# Designing a minibinder against BirA

The target is the BPL/LPL catalytic domain of the bifunctional ligase/repressor BirA from Haemophilus influenzae.

Target sequence: QISTALFPYSIHYQPIISSTNEWILQNILSLKKGDLCVAEYQTAGRGRRGRQWLSPFAGQIMFSFYWAFDPKKSIEGLSLVIGLAIAEVLNVQVKWPNDILFDERKLGGILVEIANHKNGMLNLVIGIGINVSLSKQTEISQPYAEVCEIDPDVERQTLLPKLIQHLYTRLNIFE

Starting minibinder sequence: MRILIDAPPSVSLDTLVEFKRILKKLFRDADGFKIYPNVNDDGSRTLTVIVDDDDDNVIYFRID

The predicted pose of the binder on its target:
Amino acid sequence: QISTALFPYSIHYQPIISSTNEWILQNILSLKKGDLCVAEYQTAGRGRRGRQWLSPFAGQIMFSFYWAFDPKKSIEGLSLVIGLAIAEVLNVQVKWPNDILFDERKLGGILVEIANHKNGMLNLVIGIGINVSLSKQTEISQPYAEVCEIDPDVERQTLLPKLIQHLYTRLNIFE
Amino acid sequence: MRILIDAPPSVSLDTLVEFKRILKKLFRDADGFKIYPNVNDDGSRTLTVIVDDDDDNVIYFRID
């Protein structure tokens, strides 16, 4: 659970939006490191290499956040850190660099994009999508996994703060 | 906790060295932290990372 007194970052809740990554990119000049955008549904969700992230309403955790590094820092291992943080919370597997798996089926994905922000930093937008409990009418053609297979009592409102907090803890150590 | 990292032969040694550096940084306060590299017959490599004495929690990484 994230207390508002212990979480200094802005949370921008956009229940229906084109893409959480795109929202961060478009608004980055007004954001601080660690600010995030959370959605329930993305009309133009982005995956790696131009692929589309499909998002049935209210069945997933979908968020993007802004993170900044010293421009001289190598971020070669960044996706290892992100994947590890997610796997520690969910007890799942990682297909490095971008795929979160359970039982060889895709549970979620990671999308890292470089932002053009003239503040002298290496600015990144990090997007994360996790299947929690999808409706039976979901049109995903590839085999997929869901957090509810691992924990049938899972609730998105409890899981999301836990995931964000651990992820930010690991990123602060990495930087 | 244990982390098992499987890397095909195409993954550079420099990448694996960087992974070891990051893991040591992330877990530098863990008592008993160890990394055990192994080279398999087909040239693939496995890193077995021991974070603590609790071996019930295993995280698997596969590198493409």

Every structure and binding effect described here is computed, not measured.

## The hydrophobic face

Once F27W+F61L is made, the predicted interaction with the target is severely undermined, and the start remains the parent sequence. Binder F27 rests on target L84, and binder F61 on target L80, G83, L84 and V94. The new design has no reliable pose, perhaps because enlarging one side chain while shrinking the other spoils their fit.

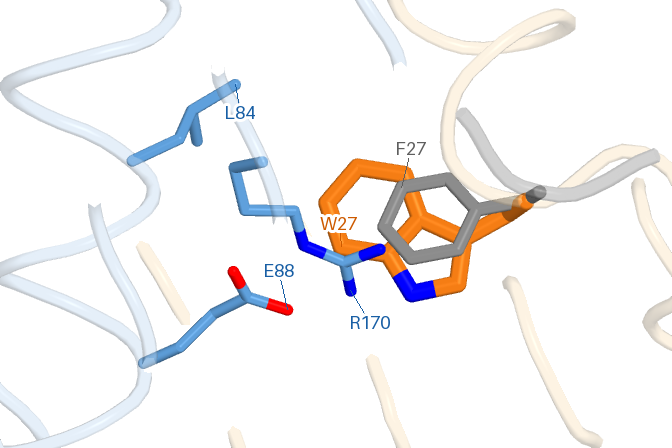
F27W beside target L84, E88 and R170, with the old side chain gray, the new one orange and target residues blue. These views use one predicted model apiece and draw its polar contacts as dashes; a bond that most other predictions lack is treated as absent in the text.

F19L+I63V, when placed in the parent sequence, shifts predicted binding very unfavorably and is dropped. Binder F19 originally touches target L80 and W96, and binder I63 also meets W96. Trimming both may leave that tryptophan poorly covered, though no dependable complex emerges to show it.

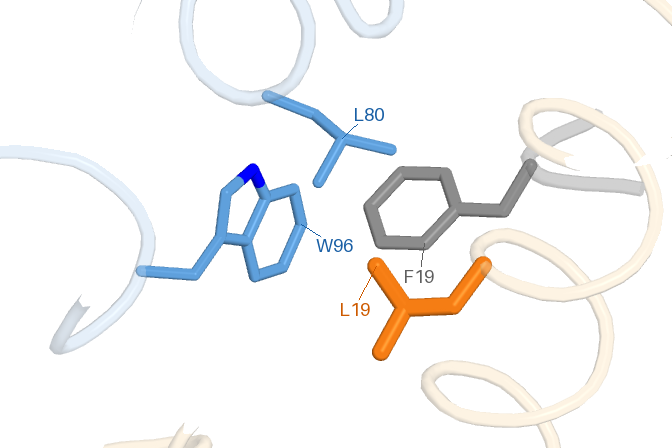
F19L with target L80 and W96.

## The paired strand and the binder helix

My guess is that Y60R+R62F leaves binding about unchanged, so the parent sequence stays. The binder strand keeps its backbone hydrogen bonds to target V94 and W96, while packing on target Q93 passes from position 60 to 62. Removing binder R62 ends both a salt bridge to target E104 and a close approach to positively charged target K95, effects that may cancel.

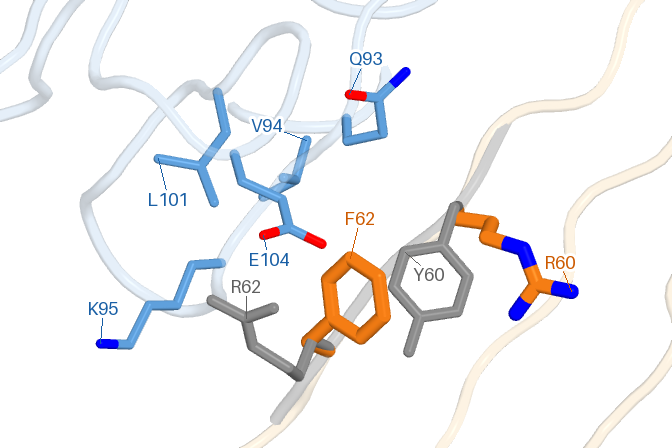
R62F and Y60R near target Q93, V94, K95 and E104.

Once V11I+K25L is made, the modelled interaction is preserved as in the parent sequence, and neither substitution is kept. Binder I11 reaches from a loop to target W96. On the helix, leucine retains packing on target I173 and removes a like charge near target K73, but cannot make lysine's hydrogen bonds to the target backbone at I173, F174 and E175.

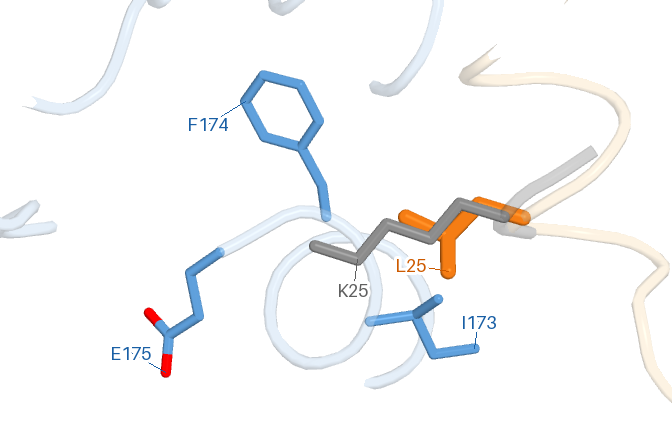
K25L with target I173, F174 and E175.

L23F+R62F, when placed in the parent sequence, favorably shifts predicted binding, and this design becomes the parent. Binder L23 only grazes target L80 and L84, whereas the larger F23 settles against L80. Binder F62 again trades charged contacts for packing on target Q93. Better filling of the hydrophobic face is a plausible cause, but neither substitution is tested alone.

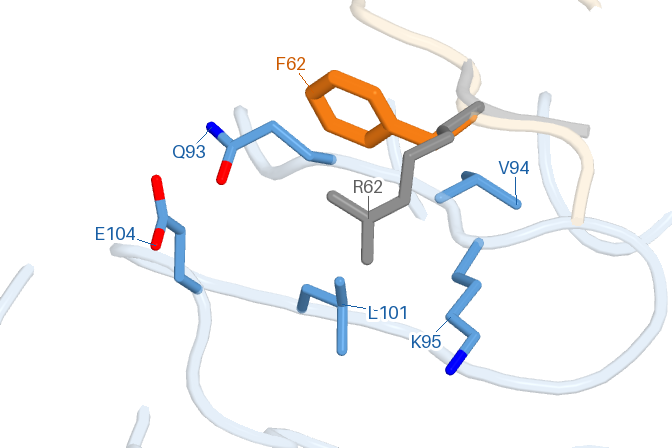
R62F near target Q93, V94, K95 and E104.

I expect K25Y+L26W+F61M to weaken binding, and it is set aside. Binder W26 leaves target R170 and I173 for a patch including K73, L78 and V81, while binder Y25 bonds to the backbone of target S74 instead of F174 and E175. Binder M61 loses target L84. The pose shifts, drawing binder F19 and I22 off target L80, which suggests the bulkier helix fits poorly.

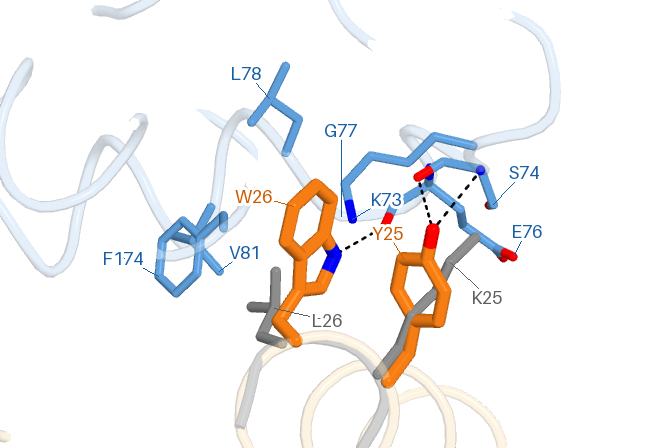
L26W and K25Y near target K73, S74, V81 and F174, with the old binder laid onto the new pose.

## Along the strand and its adjoining loop

Once G32S+K34E+Y60R is made, the predicted interaction is much as before, and the parent sequence stands. Binder positions 32 and 34 make no lasting target contact in either form. Binder R60 gives up tyrosine's packing on target Q93 but keeps the backbone bond to target V94.

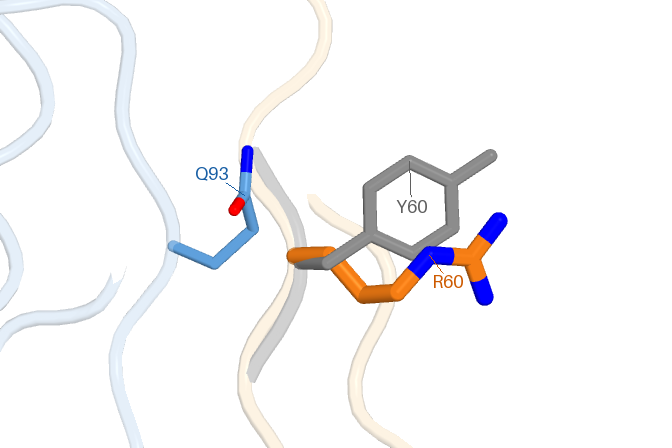
Y60R with target Q93.

V58T, when placed in the parent sequence, leaves computed binding where it was and is not retained. This strand valine only brushes target N91, and threonine finds no steady partner, so little seems to be at stake.

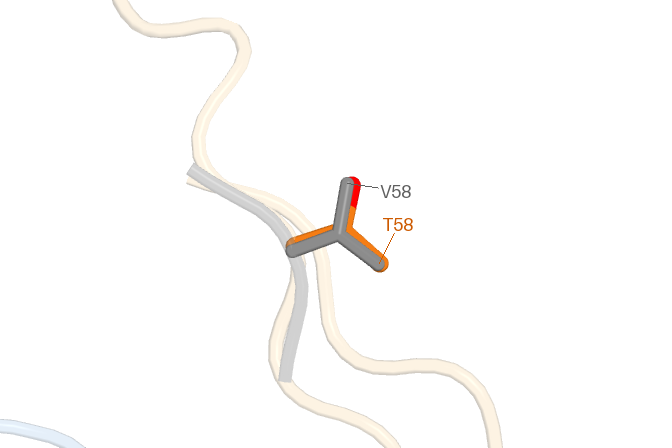
V58T, with no target residue near enough to draw.

My guess is that N57Q+I63A makes little difference to binding, so the parent sequence is unchanged. The longer binder Q57 hydrogen-bonds to the backbone of target A87 and E88, where N57 merely skims target N91. Binder A63 still touches target W96, but its smaller surface may offset the new bonds.

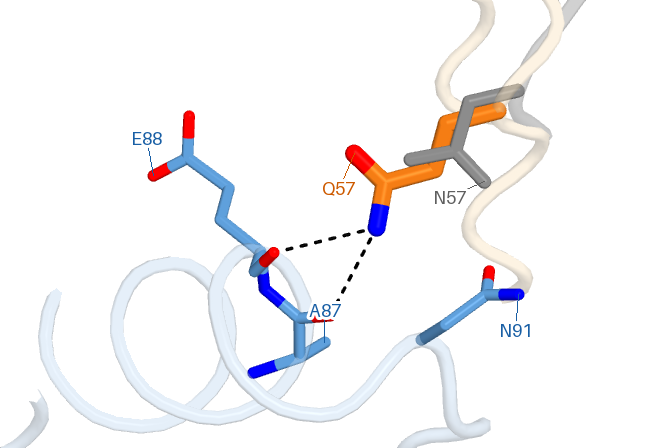
N57Q with target A87, E88 and N91.

Once F62W is made, the predicted interaction is undermined, so phenylalanine stays. Either ring lies against target Q93, with the same backbone bonds to target V94 and W96. Elsewhere, binder K25 loses its bond to target F174 and binder R21 nears like-charged target K73, but the contacts at position 62 do not explain the loss.

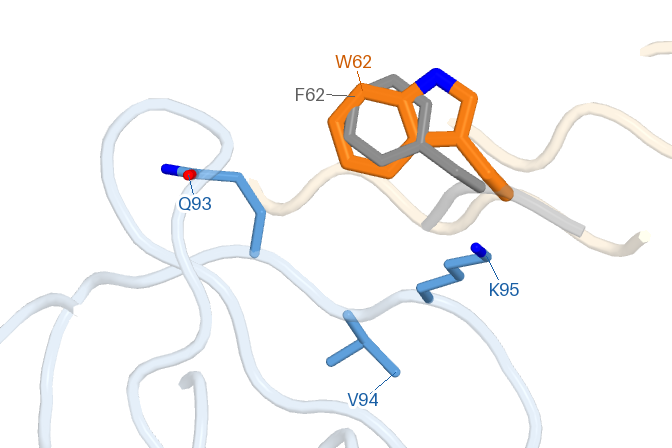
F62W with target Q93, V94 and K95.

## Against the target helices

I22T+I59Y, when placed in the parent sequence, shifts predicted binding sharply for the worse and is discarded. Binder I22 normally nestles against target G77, L80 and F174, and binder I59 against target A87 and E88. The design cannot be placed with confidence. A polar threonine in a greasy site, an oversized tyrosine, or both could be responsible.

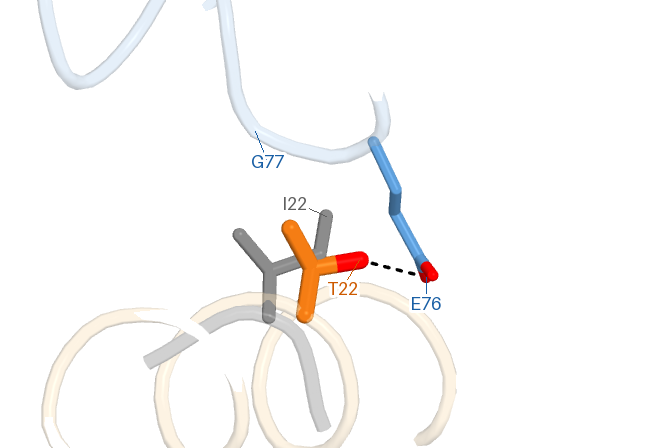
I22T near target E76 and G77, with the old binder laid onto the new pose.

I expect F27E to weaken binding greatly, so the parent sequence keeps F27. Its ring lies against target L84 and R170, and with glutamate no convincing pose is found. Burying a charge beside leucine probably costs more than the nearby arginine could repay.

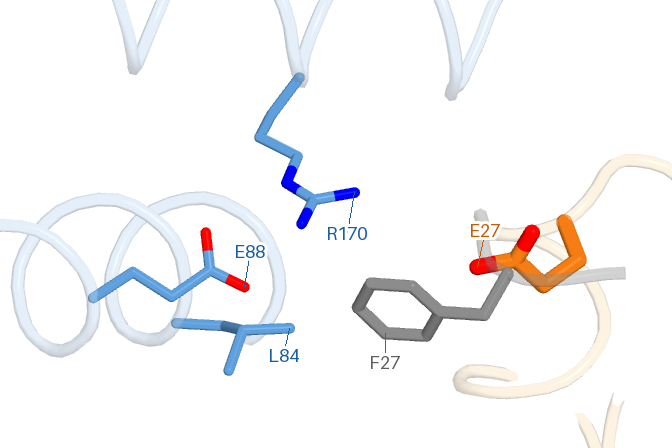
F27E with target L84, E88 and R170.

## The rim and beyond

Once Y60T+D64Y is made, the modelled interaction holds steady, and the pair is not carried forward. Binder T60 loses target Q93 but keeps its backbone bond to target V94. Binder Y64 leans on target K95 without aspartate's salt bridge, suggesting that this charge pair is dispensable here.

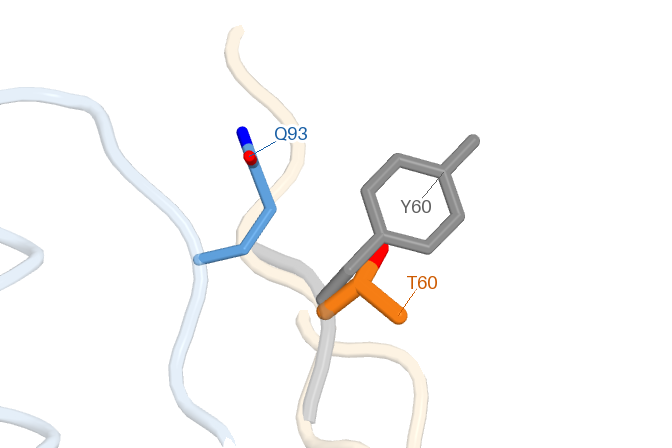
Y60T with target Q93.

Y60R, when placed alone in the parent sequence, shifts predicted binding slightly for the better and is adopted. The backbone bond to target V94 persists, and packing on target Q93 disappears. No new contact explains this small gain, which is not seen in the earlier combinations containing Y60R.

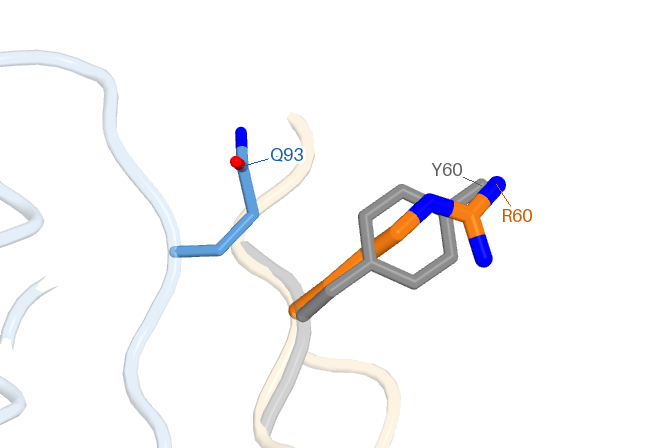
Y60R beside target Q93.

My guess is that V11I+N40H strengthens binding slightly, and both substitutions join the parent sequence. Neither binder position, one in a loop and one in a strand, steadily touches the target before or after. The earlier contact between binder I11 and target W96 does not recur, leaving the gain unexplained.

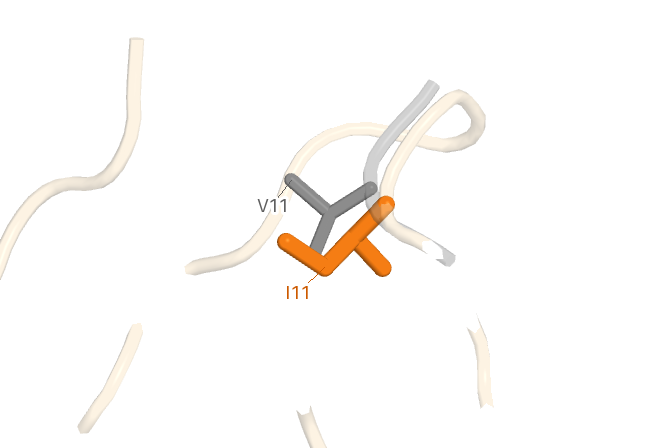
V11I, with no target residue close enough to show.

## Where the strand meets the hydrophobic face

Once K25L+F61I is made, the predicted interaction is preserved as in the parent sequence, which stays. Binder L25 gives up hydrogen bonds to the target backbone and rests on target I173 and F174. Binder I61 keeps target L80 and V94 but loses G83 and L84, so a ring appears unnecessary here.

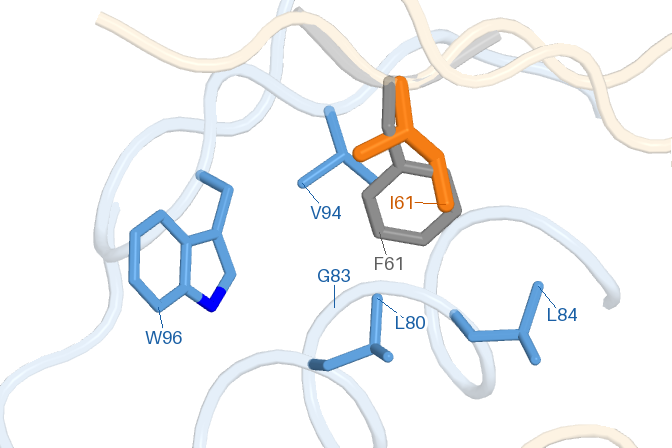
F61I with target L80, G83, L84 and V94.

D14E+N57Q+F61I, when placed in the parent sequence, favorably shifts computed binding and is carried forward. Binder Q57 hydrogen-bonds to target N91 and the backbone of target A87 and E88, and also packs against E88. Binder I61 again holds target L80 and V94, while binder E14 lacks even aspartate's faint contact with target E76. Glutamine's reach is a likely contributor, although no design isolates it.

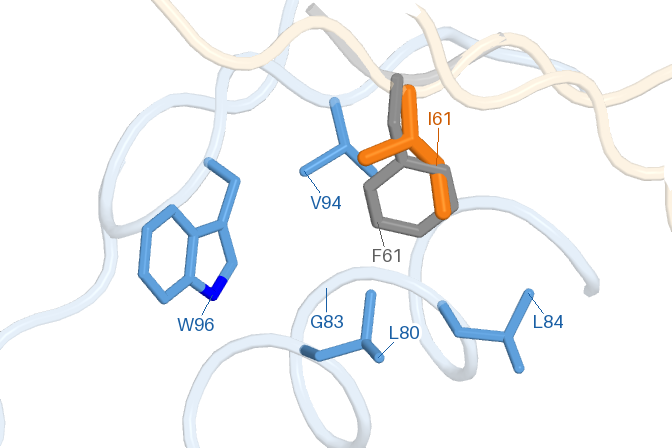
F61I among target L80, L84, V94 and W96.

I expect L26Y+R60W+I61M to weaken binding greatly, and it is rejected. Binder Y26 moves from target I173 to V81, L84 and R170, adding hydrogen bonds. Binder W60 picks up target Q93, and binder M61 retains target L80 and V94. Meanwhile, binder I22 loses target F174, and binder K25 loses its bonds to the target backbone. Disturbing the helix may outweigh the added contacts.

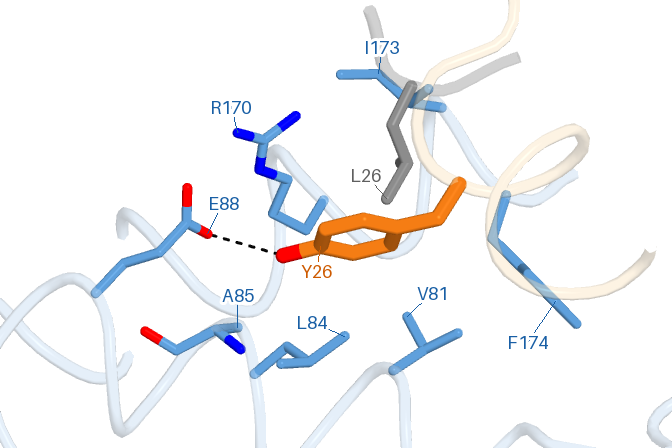
L26Y with target V81, L84, E88, R170 and I173.

## The whole interface

The best design carries V11I+D14E+L23F+N40H+N57Q+Y60R+F61I+R62F. It is predicted to bind far better than the start, with a confidently modelled interface.

Final sequence: MRILIDAPPSISLETLVEFKRIFKKLFRDADGFKIYPNVHDDGSRTLTVIVDDDDDQVIRIFID

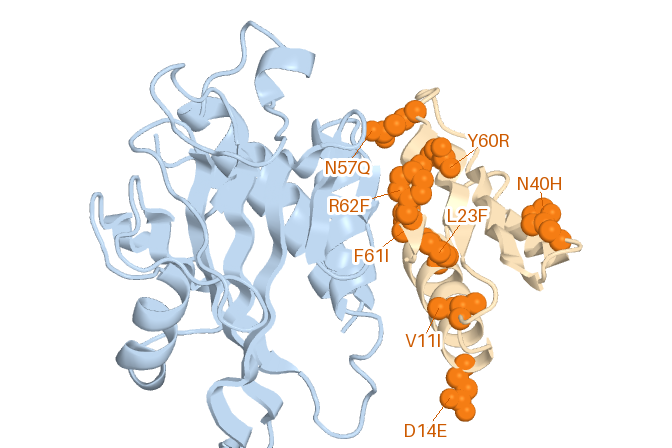
The final complex, with the target pale blue, the binder pale orange and side chains that differ from the start as orange spheres.

The predictions favor a hydrophobic binder face over target L80, L84 and W96, built from phenylalanines at 19, 23 and 27 and aliphatic side chains at 3, 22, 59, 61 and 63. Binder L26 extends it to target I173.

They also favor a binder strand whose backbone pairs with target V94 and W96 through positions 60 and 62. Position 60 accepts several side chains, with a slight preference for arginine over tyrosine, while 62 prefers phenylalanine to tryptophan. In the adjoining loop, glutamine at 57 reaches the target backbone at A87 and E88.

The predictions argue against a negative charge at binder position 27. Less certainly, because these substitutions come in combinations, they disfavor large aromatics at 26 or 59, tryptophan at 27, a smaller side chain at 19, a polar one at 22, and leucine or methionine at 61.